# Substitutions in a nanobody against a toxin

Our target was a protein listed simply as Toxin.

Target sequence: MKRTIQVMQEADADLKSIWFYGYWNFGINKAEDYARKLYQRFYHLEENELGRKRVDLGNAIFSMPHREHVIYYLVESENVFIMRVLHHSQDALSQISIPIWF

Starting nanobody, numbered sequentially along the chain: QVQLQESGGGLVQAGGSLRLSCAASRSFSSDAKMNWYRQPPGMQRELVATIFNKGQTGYADSVKGRFTISRDRARNTVYLQMNSLKPEDTGVYYCNAEENPRGFRFKIHYWGQGTQVTVSS

Folding the sequences together gives this model.
């Protein structure tokens, strides 16, 4: 069974912030490489094990580390919604806003 | 489906300038990112400049201060102004668009055919 990955608007903004952080500190090639590898991590959720379940953040919320960041996503049926990509030092509970539809 | 067409390449002497254009067959989504890559002779394609949908830009260190990427949304066209050209800027320049429409799994990439830039010493 293959899941559909959807990148939410807030996660898109997170990716852009990560890109510019990498650009300012390490240059354009490092920024592009890191962004590409983050997208590859999203792809793994199509057919592979889901990461750590995060009931503390909400029902059906999961997290998965990637280098200096943690990917937070909501799993619903055949869909994976990439909600946020946060630096591991950030407080996920204060940063994640989940629409109530359960 | 999007078609990208580059133009403006050619032969120029070192120190000269060129402006590359990339025309798109339609507008992109609000989160589309436009890029210029180049492929030097016998080398791999490398990212040269990028512009995000809200106008923020980034450049390879080798072209900072010499190249400027810009966008004309009314014409669905992206430009690369190349000043103070050097022989090492020689290569095929490609326009690339990245689009991530809601409901799709991956970013969709569109590539142009390329335009040759040759800088003679």
């Amino acid at each position: 069974m293959k899941r559909t990955i959807q990148v939410m608007q807030e996660a898109d903004a997170d990716l852009k912030s990560i890109w510019f952080y990498g650009y300012w500190n390490f240059g354009i090639n490092k920024a592009e490489d890191y962004a590409r590898k983050l997208y590859q991590r999203f792809y793994h959720l199509e057919e592979n094990e889901l990461g750590r379940k995060r009931v503390d953040l909400g029902n059906a919320i999961f997290s998965m580390p990637h280098r200096e960041h943690v990917i937070y996503y909501l799993v619903e049926s055949e869909n994976v919604f990439i909600m946020r990509v946060l630096h591991h030092s950030q407080d996920a509970l204060s940063q994640i806003s989940i629409p109530i539809w359960f | 489906q999007v078609q990208l067409q580059e133009s403006g390449g050619g032969l120029v002497q070192a120190g000269g300038s060129l402006r590359l254009s990339c025309a798109a067959s339609r507008s992109f989504s609000s989160d589309a990112k436009m890029n210029w890559y180049r492929q030097p002779p016998g080398m791999q394609r490398e990212l040269v400049a990028t512009i995000f949908n809200k106008g923020q830009t980034g450049y390879a260190d080798s072209v900072k201060g010499r190249f400027t990427i810009s966008r004309d949304r009314a014409r669905n066209t992206v430009y690369l102004q190349m000043n103070s050209l050097k022989p090492e800027d020689t290569g095929v320049y490609y326009c690339n668009a990245e689009e991530n429409p809601r409901g799709f799994r991956f970013k969709i990439h569109y590539w142009g055919q390329g335009t040759q830039v040759t800088v003679s010493s």

Every structure here was computed, and effects on binding were judged from those predictions, not measured.

## p.Phe52Tyr/p.Phe104Gln

We begin with two binder phenylalanines. Phe52, in CDR2, lay against the target's Lys16, Trp19 and Phe20, while Phe104, in CDR3, grazed its Ile5. The predicted verdict was an impaired binder, and the starting design remained the current lead. No reliable pose emerged. Both substitutions added polarity to a nonpolar side chain, so either might have been responsible.

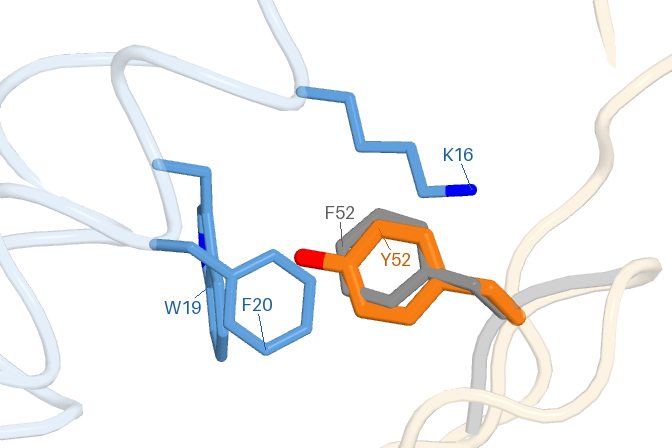
p.Phe52Tyr overlaid on the earlier pose near target Lys16, Trp19 and Phe20, with the old side chain gray, the new one orange and target residues blue. Throughout, dashed lines are the polar contacts of just the one model drawn; the text goes by what most predictions agree on, which may be fewer bonds.

## p.Tyr59Leu/p.Arg102Met

The binder's Tyr59, in CDR2, made a backbone hydrogen bond with target Tyr23, and its Arg102, in CDR3, brushed target Gln9. The modelled interface was likely worse than the current lead's, so we kept neither substitution. This candidate could not be placed with confidence, and the old contacts offered no clear explanation.

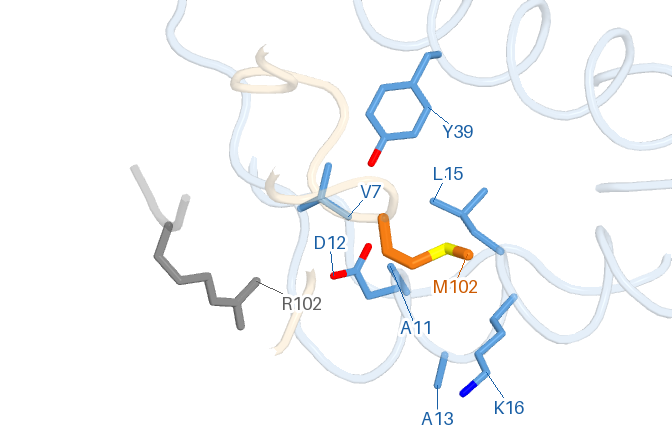
p.Arg102Met overlaid on the earlier pose near target Val7, Asp12 and Tyr39.

## p.Gln56Ser/p.Arg102Pro

In CDR2, Gln56 hydrogen-bonded to target Lys16 and rested on target Phe20. Its replacement came with a proline at binder Arg102, beside target Gln9. Predicted affinity decreased, and the current lead stood. The pose was uncertain. Serine may have been too short to cover Phe20, or proline may have distorted CDR3.

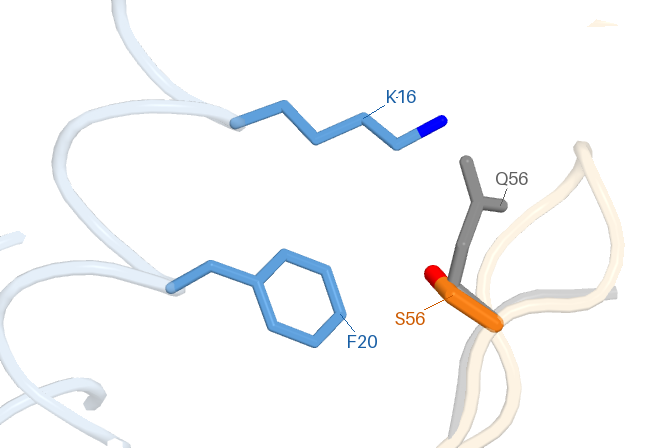
p.Gln56Ser overlaid on the earlier pose near target Lys16 and Phe20.

## p.Phe52Val/p.Arg105Phe

Here the binder gave up the Phe52 ring, which met target Lys16, Trp19 and Phe20, and CDR3's Arg105, which formed a salt bridge with target Glu46. The pair was predicted to be affinity-reducing and was dropped. No dependable complex appeared. Losing either the broad packing surface or the charge pair could have accounted for that.

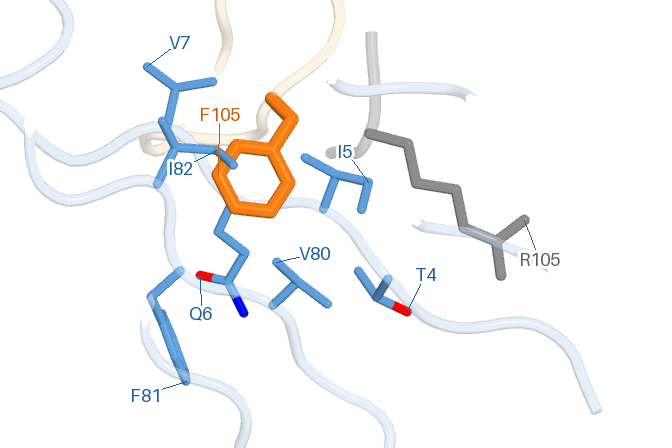
p.Arg105Phe overlaid on the earlier pose near target Thr4, Ile5, Gln6 and Val7.

## p.Gly58Phe/p.Gly103Phe

Now consider two binder glycines. Gly58, in CDR2, sat just within reach of target Trp19, Tyr23 and Ile28, and Gly103, in CDR3, skimmed target Thr4 and Gln6. The computed verdict was an impaired binder, which we set aside. Its placement was unresolved. Glycine fits tight spaces and unusual backbone angles, and either ring may have been too bulky.

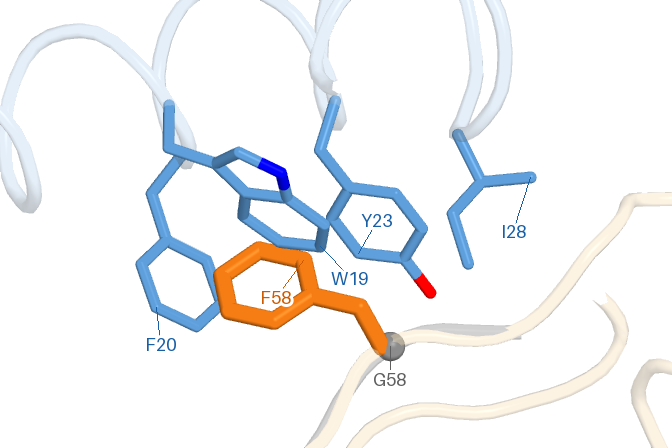
p.Gly58Phe overlaid on the earlier pose near target Trp19, Tyr23 and Ile28.

## p.Gln56Arg/p.Asn100Ile

This candidate replaced binder Gln56, the partner of target Lys16 and Phe20, and CDR3's Asn100, which lightly touched target Val7, Asp12 and Tyr39. Its predicted interface was about equal to that of the current lead, which we retained.

Arg56 still leaned on Phe20 but lost the hydrogen bond, and Ile100 only grazed Tyr39. Binder Asp31 also no longer sat near the like-charged target Asp12, so small gains and losses may have cancelled.

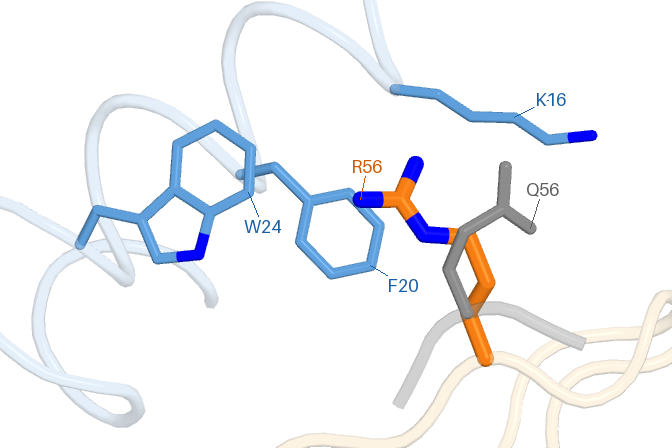
p.Gln56Arg with target Lys16, Phe20 and Trp24.

## p.Phe106Ile/p.Lys107Pro

These CDR3 neighbours faced a target helix, Phe106 against its Tyr43 and Lys107 against its Tyr39. Predicted affinity increased, and this candidate became the current lead.

Ile106 reached both tyrosines, while Pro107 stayed on Tyr39. A branched side chain may have nestled better between the rings, and proline may have stiffened the loop, but we could not divide the credit.

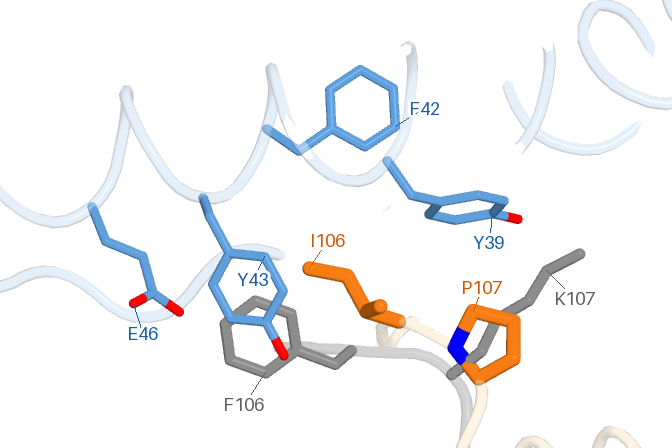
p.Phe106Ile/p.Lys107Pro with target Tyr39, Phe42, Tyr43 and Glu46.

## p.Phe52Tyr/p.Phe104Leu

In the new lead, Phe52 covered target Trp19 and Phe20. Binder Phe104 rested on target Met8 and shared a backbone-to-backbone hydrogen bond with target Val7. The models marked this pair as strongly affinity-reducing, and we discarded it. There was no trustworthy pose. Leucine could in principle keep a backbone bond, so suspicion fell on Tyr52, although the pairing left that open.

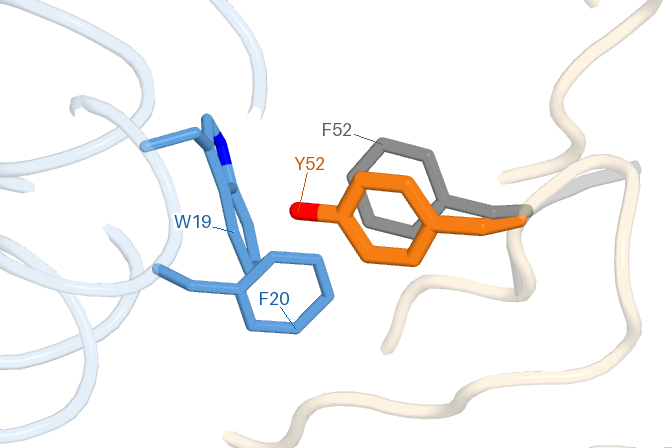
p.Phe52Tyr overlaid on the earlier pose near target Trp19 and Phe20.

## p.Phe52Tyr/p.Gly58Asn

Both substitutions here fell in CDR2, where Phe52 met target Trp19 and Phe20, and Gly58 bordered target Trp19, Tyr23 and Ile28. The predicted verdict was a severely impaired binder, so the current lead held. The complex was again unresolved. Either substitution could have crowded this largely nonpolar patch with a polar group.

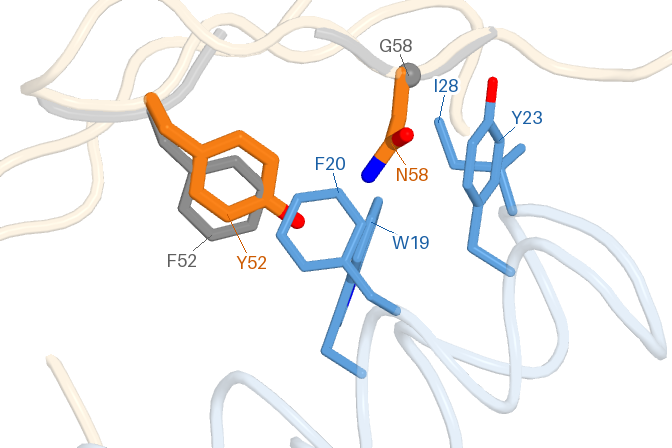
p.Phe52Tyr/p.Gly58Asn overlaid on the earlier pose near target Trp19, Phe20, Tyr23 and Ile28.

## p.Thr50Val/p.Glu98Asp

CDR2's Thr50 lay against target Trp19 and Ile28, and CDR3's Glu98 sat near another negative charge, target Glu32. The computed interface roughly matched the current lead's, and neither substitution went forward.

Val50 kept only Trp19, and the binder's framework Leu47 lost a backbone hydrogen bond to target Asn29. Asp98 still faced Glu32, so shortening the acid apparently left the repulsion in place.

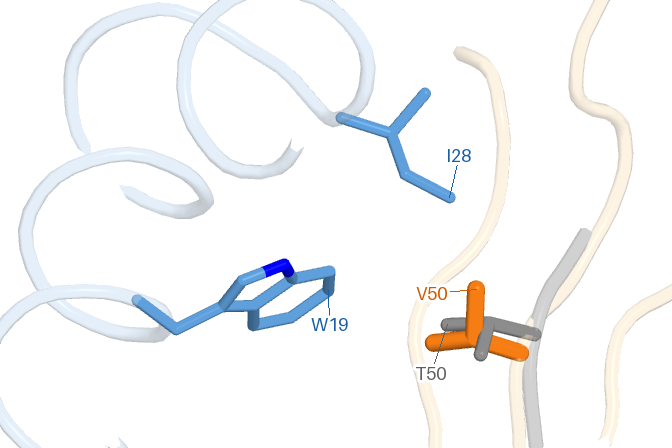
p.Thr50Val with target Trp19 and Ile28.

## p.Tyr59Asn/p.Glu98Asp

The same shortening of binder Glu98, near target Glu32, came with a replacement for binder Tyr59, which had a backbone hydrogen bond to target Tyr23. Predicted affinity was maintained, and the current lead stayed.

Asn59 preserved that bond, suggesting that the ring was dispensable. Asp98 remained near Glu32, and the binder's framework Tyr37 gained a hydrogen bond to target Arg36 without evident net benefit.

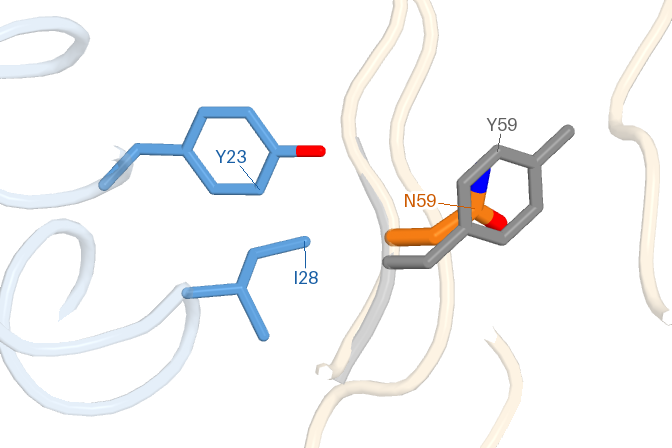
p.Tyr59Asn with target Tyr23 and Ile28.

## p.Gly58Trp/p.Pro107Val

Binder Gly58 lay at the edge of target Trp19, Tyr23 and Ile28, and binder Pro107 sat on target Tyr39. This pair was predicted to be sharply affinity-reducing and was not kept. We had no firm pose to interpret. Tryptophan may have found no room, or valine may have loosened CDR3.

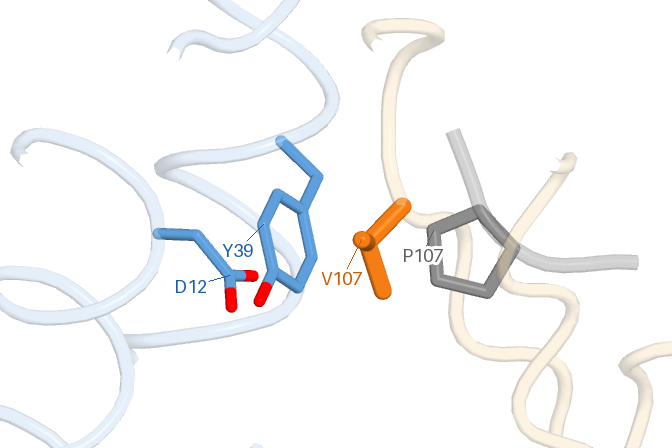
p.Pro107Val with target Asp12 and Tyr39.

## p.Lys54Asp/p.Glu98Trp

CDR2's Lys54 had no consistent partner on the target, while binder Glu98 still faced the like charge of target Glu32. The predicted verdict was an improved binder, and both substitutions entered the current lead.

Asp54 formed a salt bridge with target Lys16. Trp98 hydrogen-bonded to Glu32 and spread across target Glu32, Ala35, Arg36 and Tyr39, while binder Tyr37 gained a hydrogen bond to Arg36. One substitution supplied an opposite charge and the other traded repulsion for packing, so both plausibly helped, though neither was tested alone.

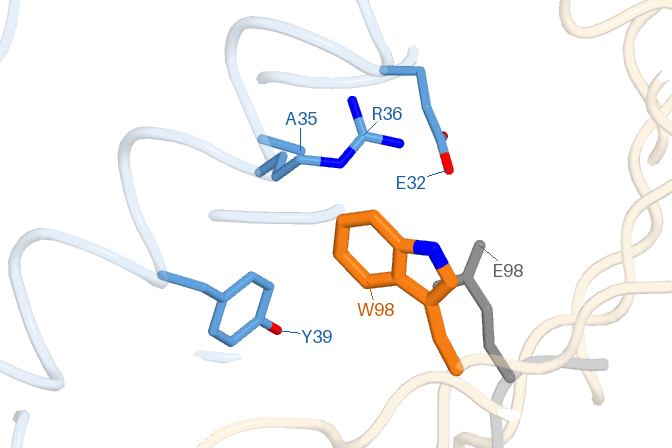
p.Glu98Trp with target Glu32, Ala35, Arg36 and Tyr39.

## p.Phe52Tyr

Now we see this substitution by itself, adding one hydroxyl to the binder ring that lay against target Lys16, Trp19 and Phe20. The modelled interface was far worse than the current lead's, and Phe52 stayed.

No convincing pose survived. The hydroxyl probably lacked either space or a hydrogen-bonding partner, which could also explain the earlier candidates carrying Tyr52.

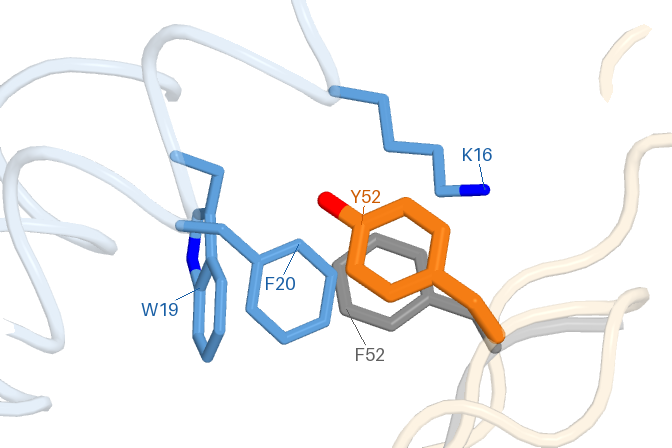
p.Phe52Tyr with target Lys16, Trp19 and Phe20.

## p.Gly58Met/p.Asn100Leu

Both binder residues made only glancing contacts, Gly58 with target Trp19, Tyr23 and Ile28, and Asn100 with target Asp12 and Tyr39. Predicted affinity decreased steeply, and we kept the current lead.

The binder's position was uncertain. Since the similar Ile100 had been tolerated earlier, Met58 was the likelier cause. Every replacement of Gly58 had accompanied a decline, although always alongside another substitution.

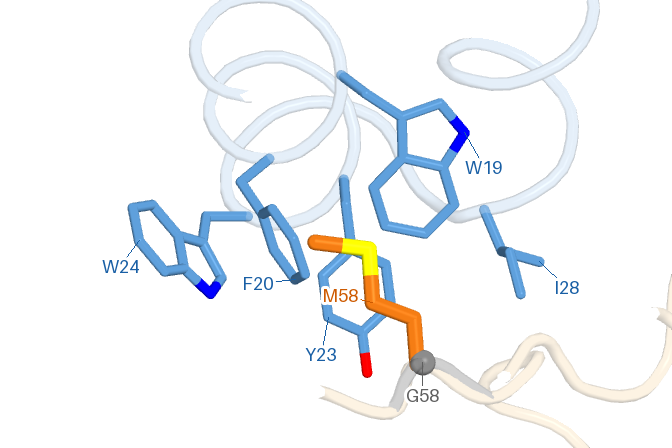
p.Gly58Met overlaid on the earlier pose near target Trp19, Tyr23 and Ile28.

## p.Ile106Met

By now, binder Ile106 was tucked among target Ile5, Tyr39, Phe42 and Tyr43. Methionine was predicted to be affinity-neutral, so isoleucine stayed. Met106 held the two tyrosines but lost Ile5 and Phe42, suggesting that nonpolar contact with the tyrosines supplied much of this position's value.

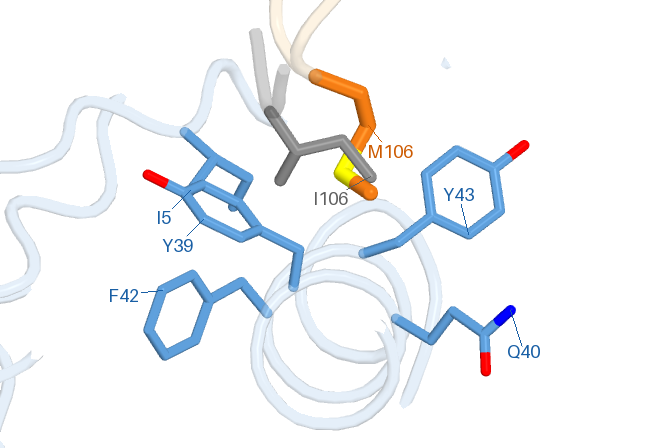
p.Ile106Met with target Ile5, Tyr39, Phe42 and Tyr43.

## p.His109Glu

Late in CDR3, His109 just reached target Arg36. The computed verdict was an improved binder, which became the current lead.

Glu109 made a salt bridge with Arg36, although binder Trp98 lost its packing against target Tyr39. As this substitution came alone, the gain belonged to it, most likely because a mostly neutral side chain gave way to an opposite charge.

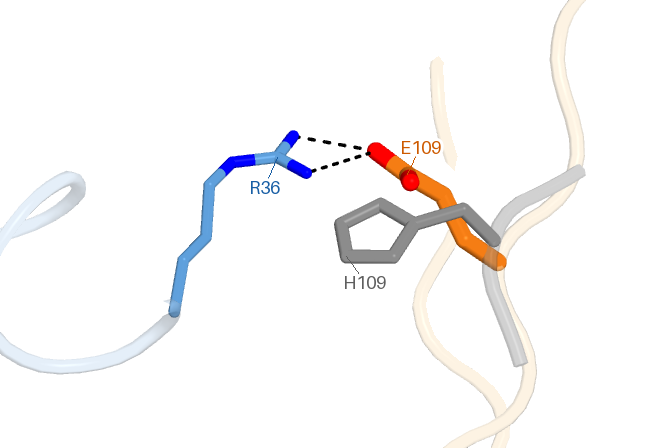
p.His109Glu with target Arg36.

## p.Lys33Val/p.Asp54Asn

Each of these binder residues formed a salt bridge, CDR1's Lys33 with target Glu32 and CDR2's Asp54 with target Lys16. The predicted interface was much worse than the current lead's, and both charges were retained. No credible pose remained. Removing two charge pairs probably cost the binder its anchoring, but their separate contributions were unknown.

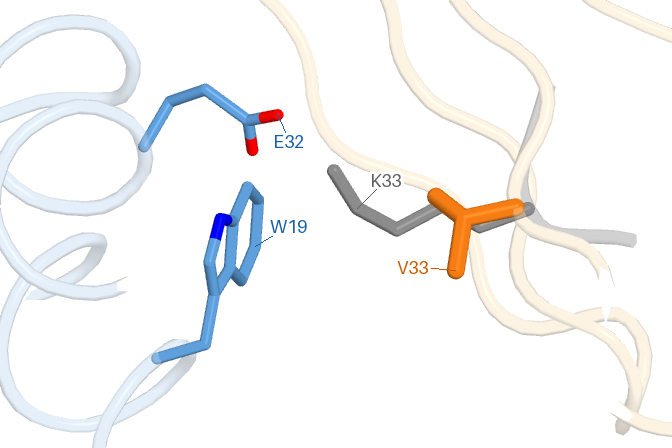
p.Lys33Val overlaid on the earlier pose near target Trp19 and Glu32.

## p.Phe52Ile

This candidate put a branched aliphatic side chain where binder Phe52 met target Lys16, Trp19 and Phe20. Predicted affinity decreased, and the current lead held.

Ile52 touched only Phe20, and the salt bridge from binder Asp54 to Lys16 disappeared. Binder Lys33 and Arg105 picked up packing against target Trp19 and Thr4, respectively, apparently without compensating. The site seemed to need a flat ring as well as hydrophobicity.

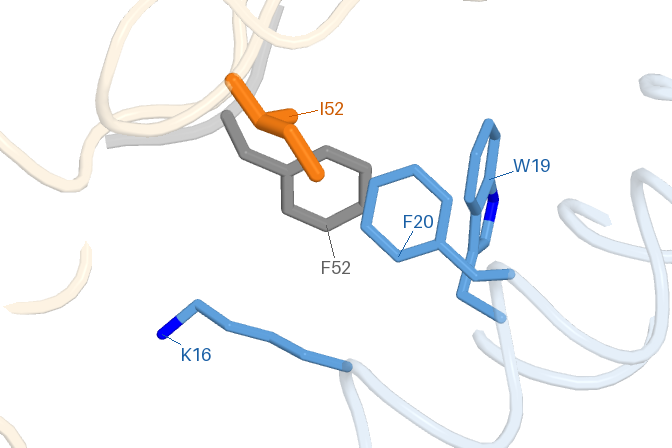
p.Phe52Ile with target Lys16, Trp19 and Phe20.

## The overall lead and what the target favors

The best design carried p.Lys54Asp/p.Glu98Trp/p.Phe106Ile/p.Lys107Pro/p.His109Glu. It was predicted to bind far better than the start, with moderate confidence in its interface.

Final sequence: QVQLQESGGGLVQAGGSLRLSCAASRSFSSDAKMNWYRQPPGMQRELVATIFNDGQTGYADSVKGRFTISRDRARNTVYLQMNSLKPEDTGVYYCNAWENPRGFRIPIEYWGQGTQVTVSS

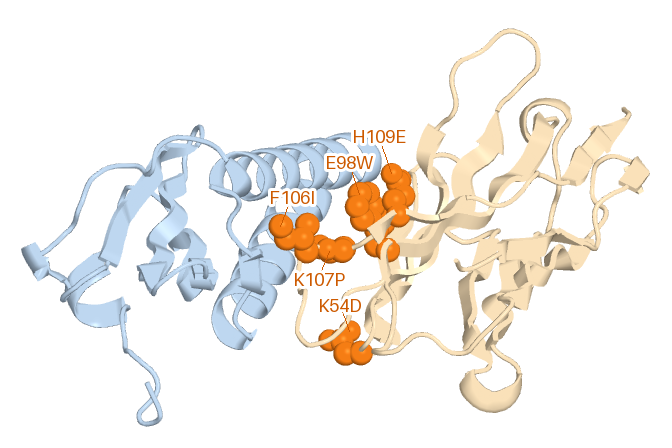
The whole final complex, with the target pale blue, the binder pale orange and side chains that differ from the start as orange spheres.

So what did the predictions favor? Against the target's Lys16, Trp19 and Phe20, they favored phenylalanine at binder position 52, flanked by Thr50 and the long side chain of Gln56. Against the target's Tyr39 and Tyr43, they favored the nonpolar binder pair Ile106 and Pro107, with methionine tolerated at 106.

Around those patches, the models favored complementary charges: binder Lys33 for target Glu32, binder Asp54 for target Lys16, and binder Glu109 for target Arg36. At binder position 98 they favored tryptophan, which could hydrogen-bond to Glu32 and lie along Arg36. The binder's framework also took part, with Tyr37 bonded to target Arg36, Leu47 against target Ile28 and Glu32, and Lys64 against target Tyr23.

The clearest things to avoid were tyrosine and isoleucine at binder position 52. With less certainty, because the substitutions came in pairs, the predictions also argued against enlarging Gly58, leaving an acid at 98, or removing the charges at 33 and 54.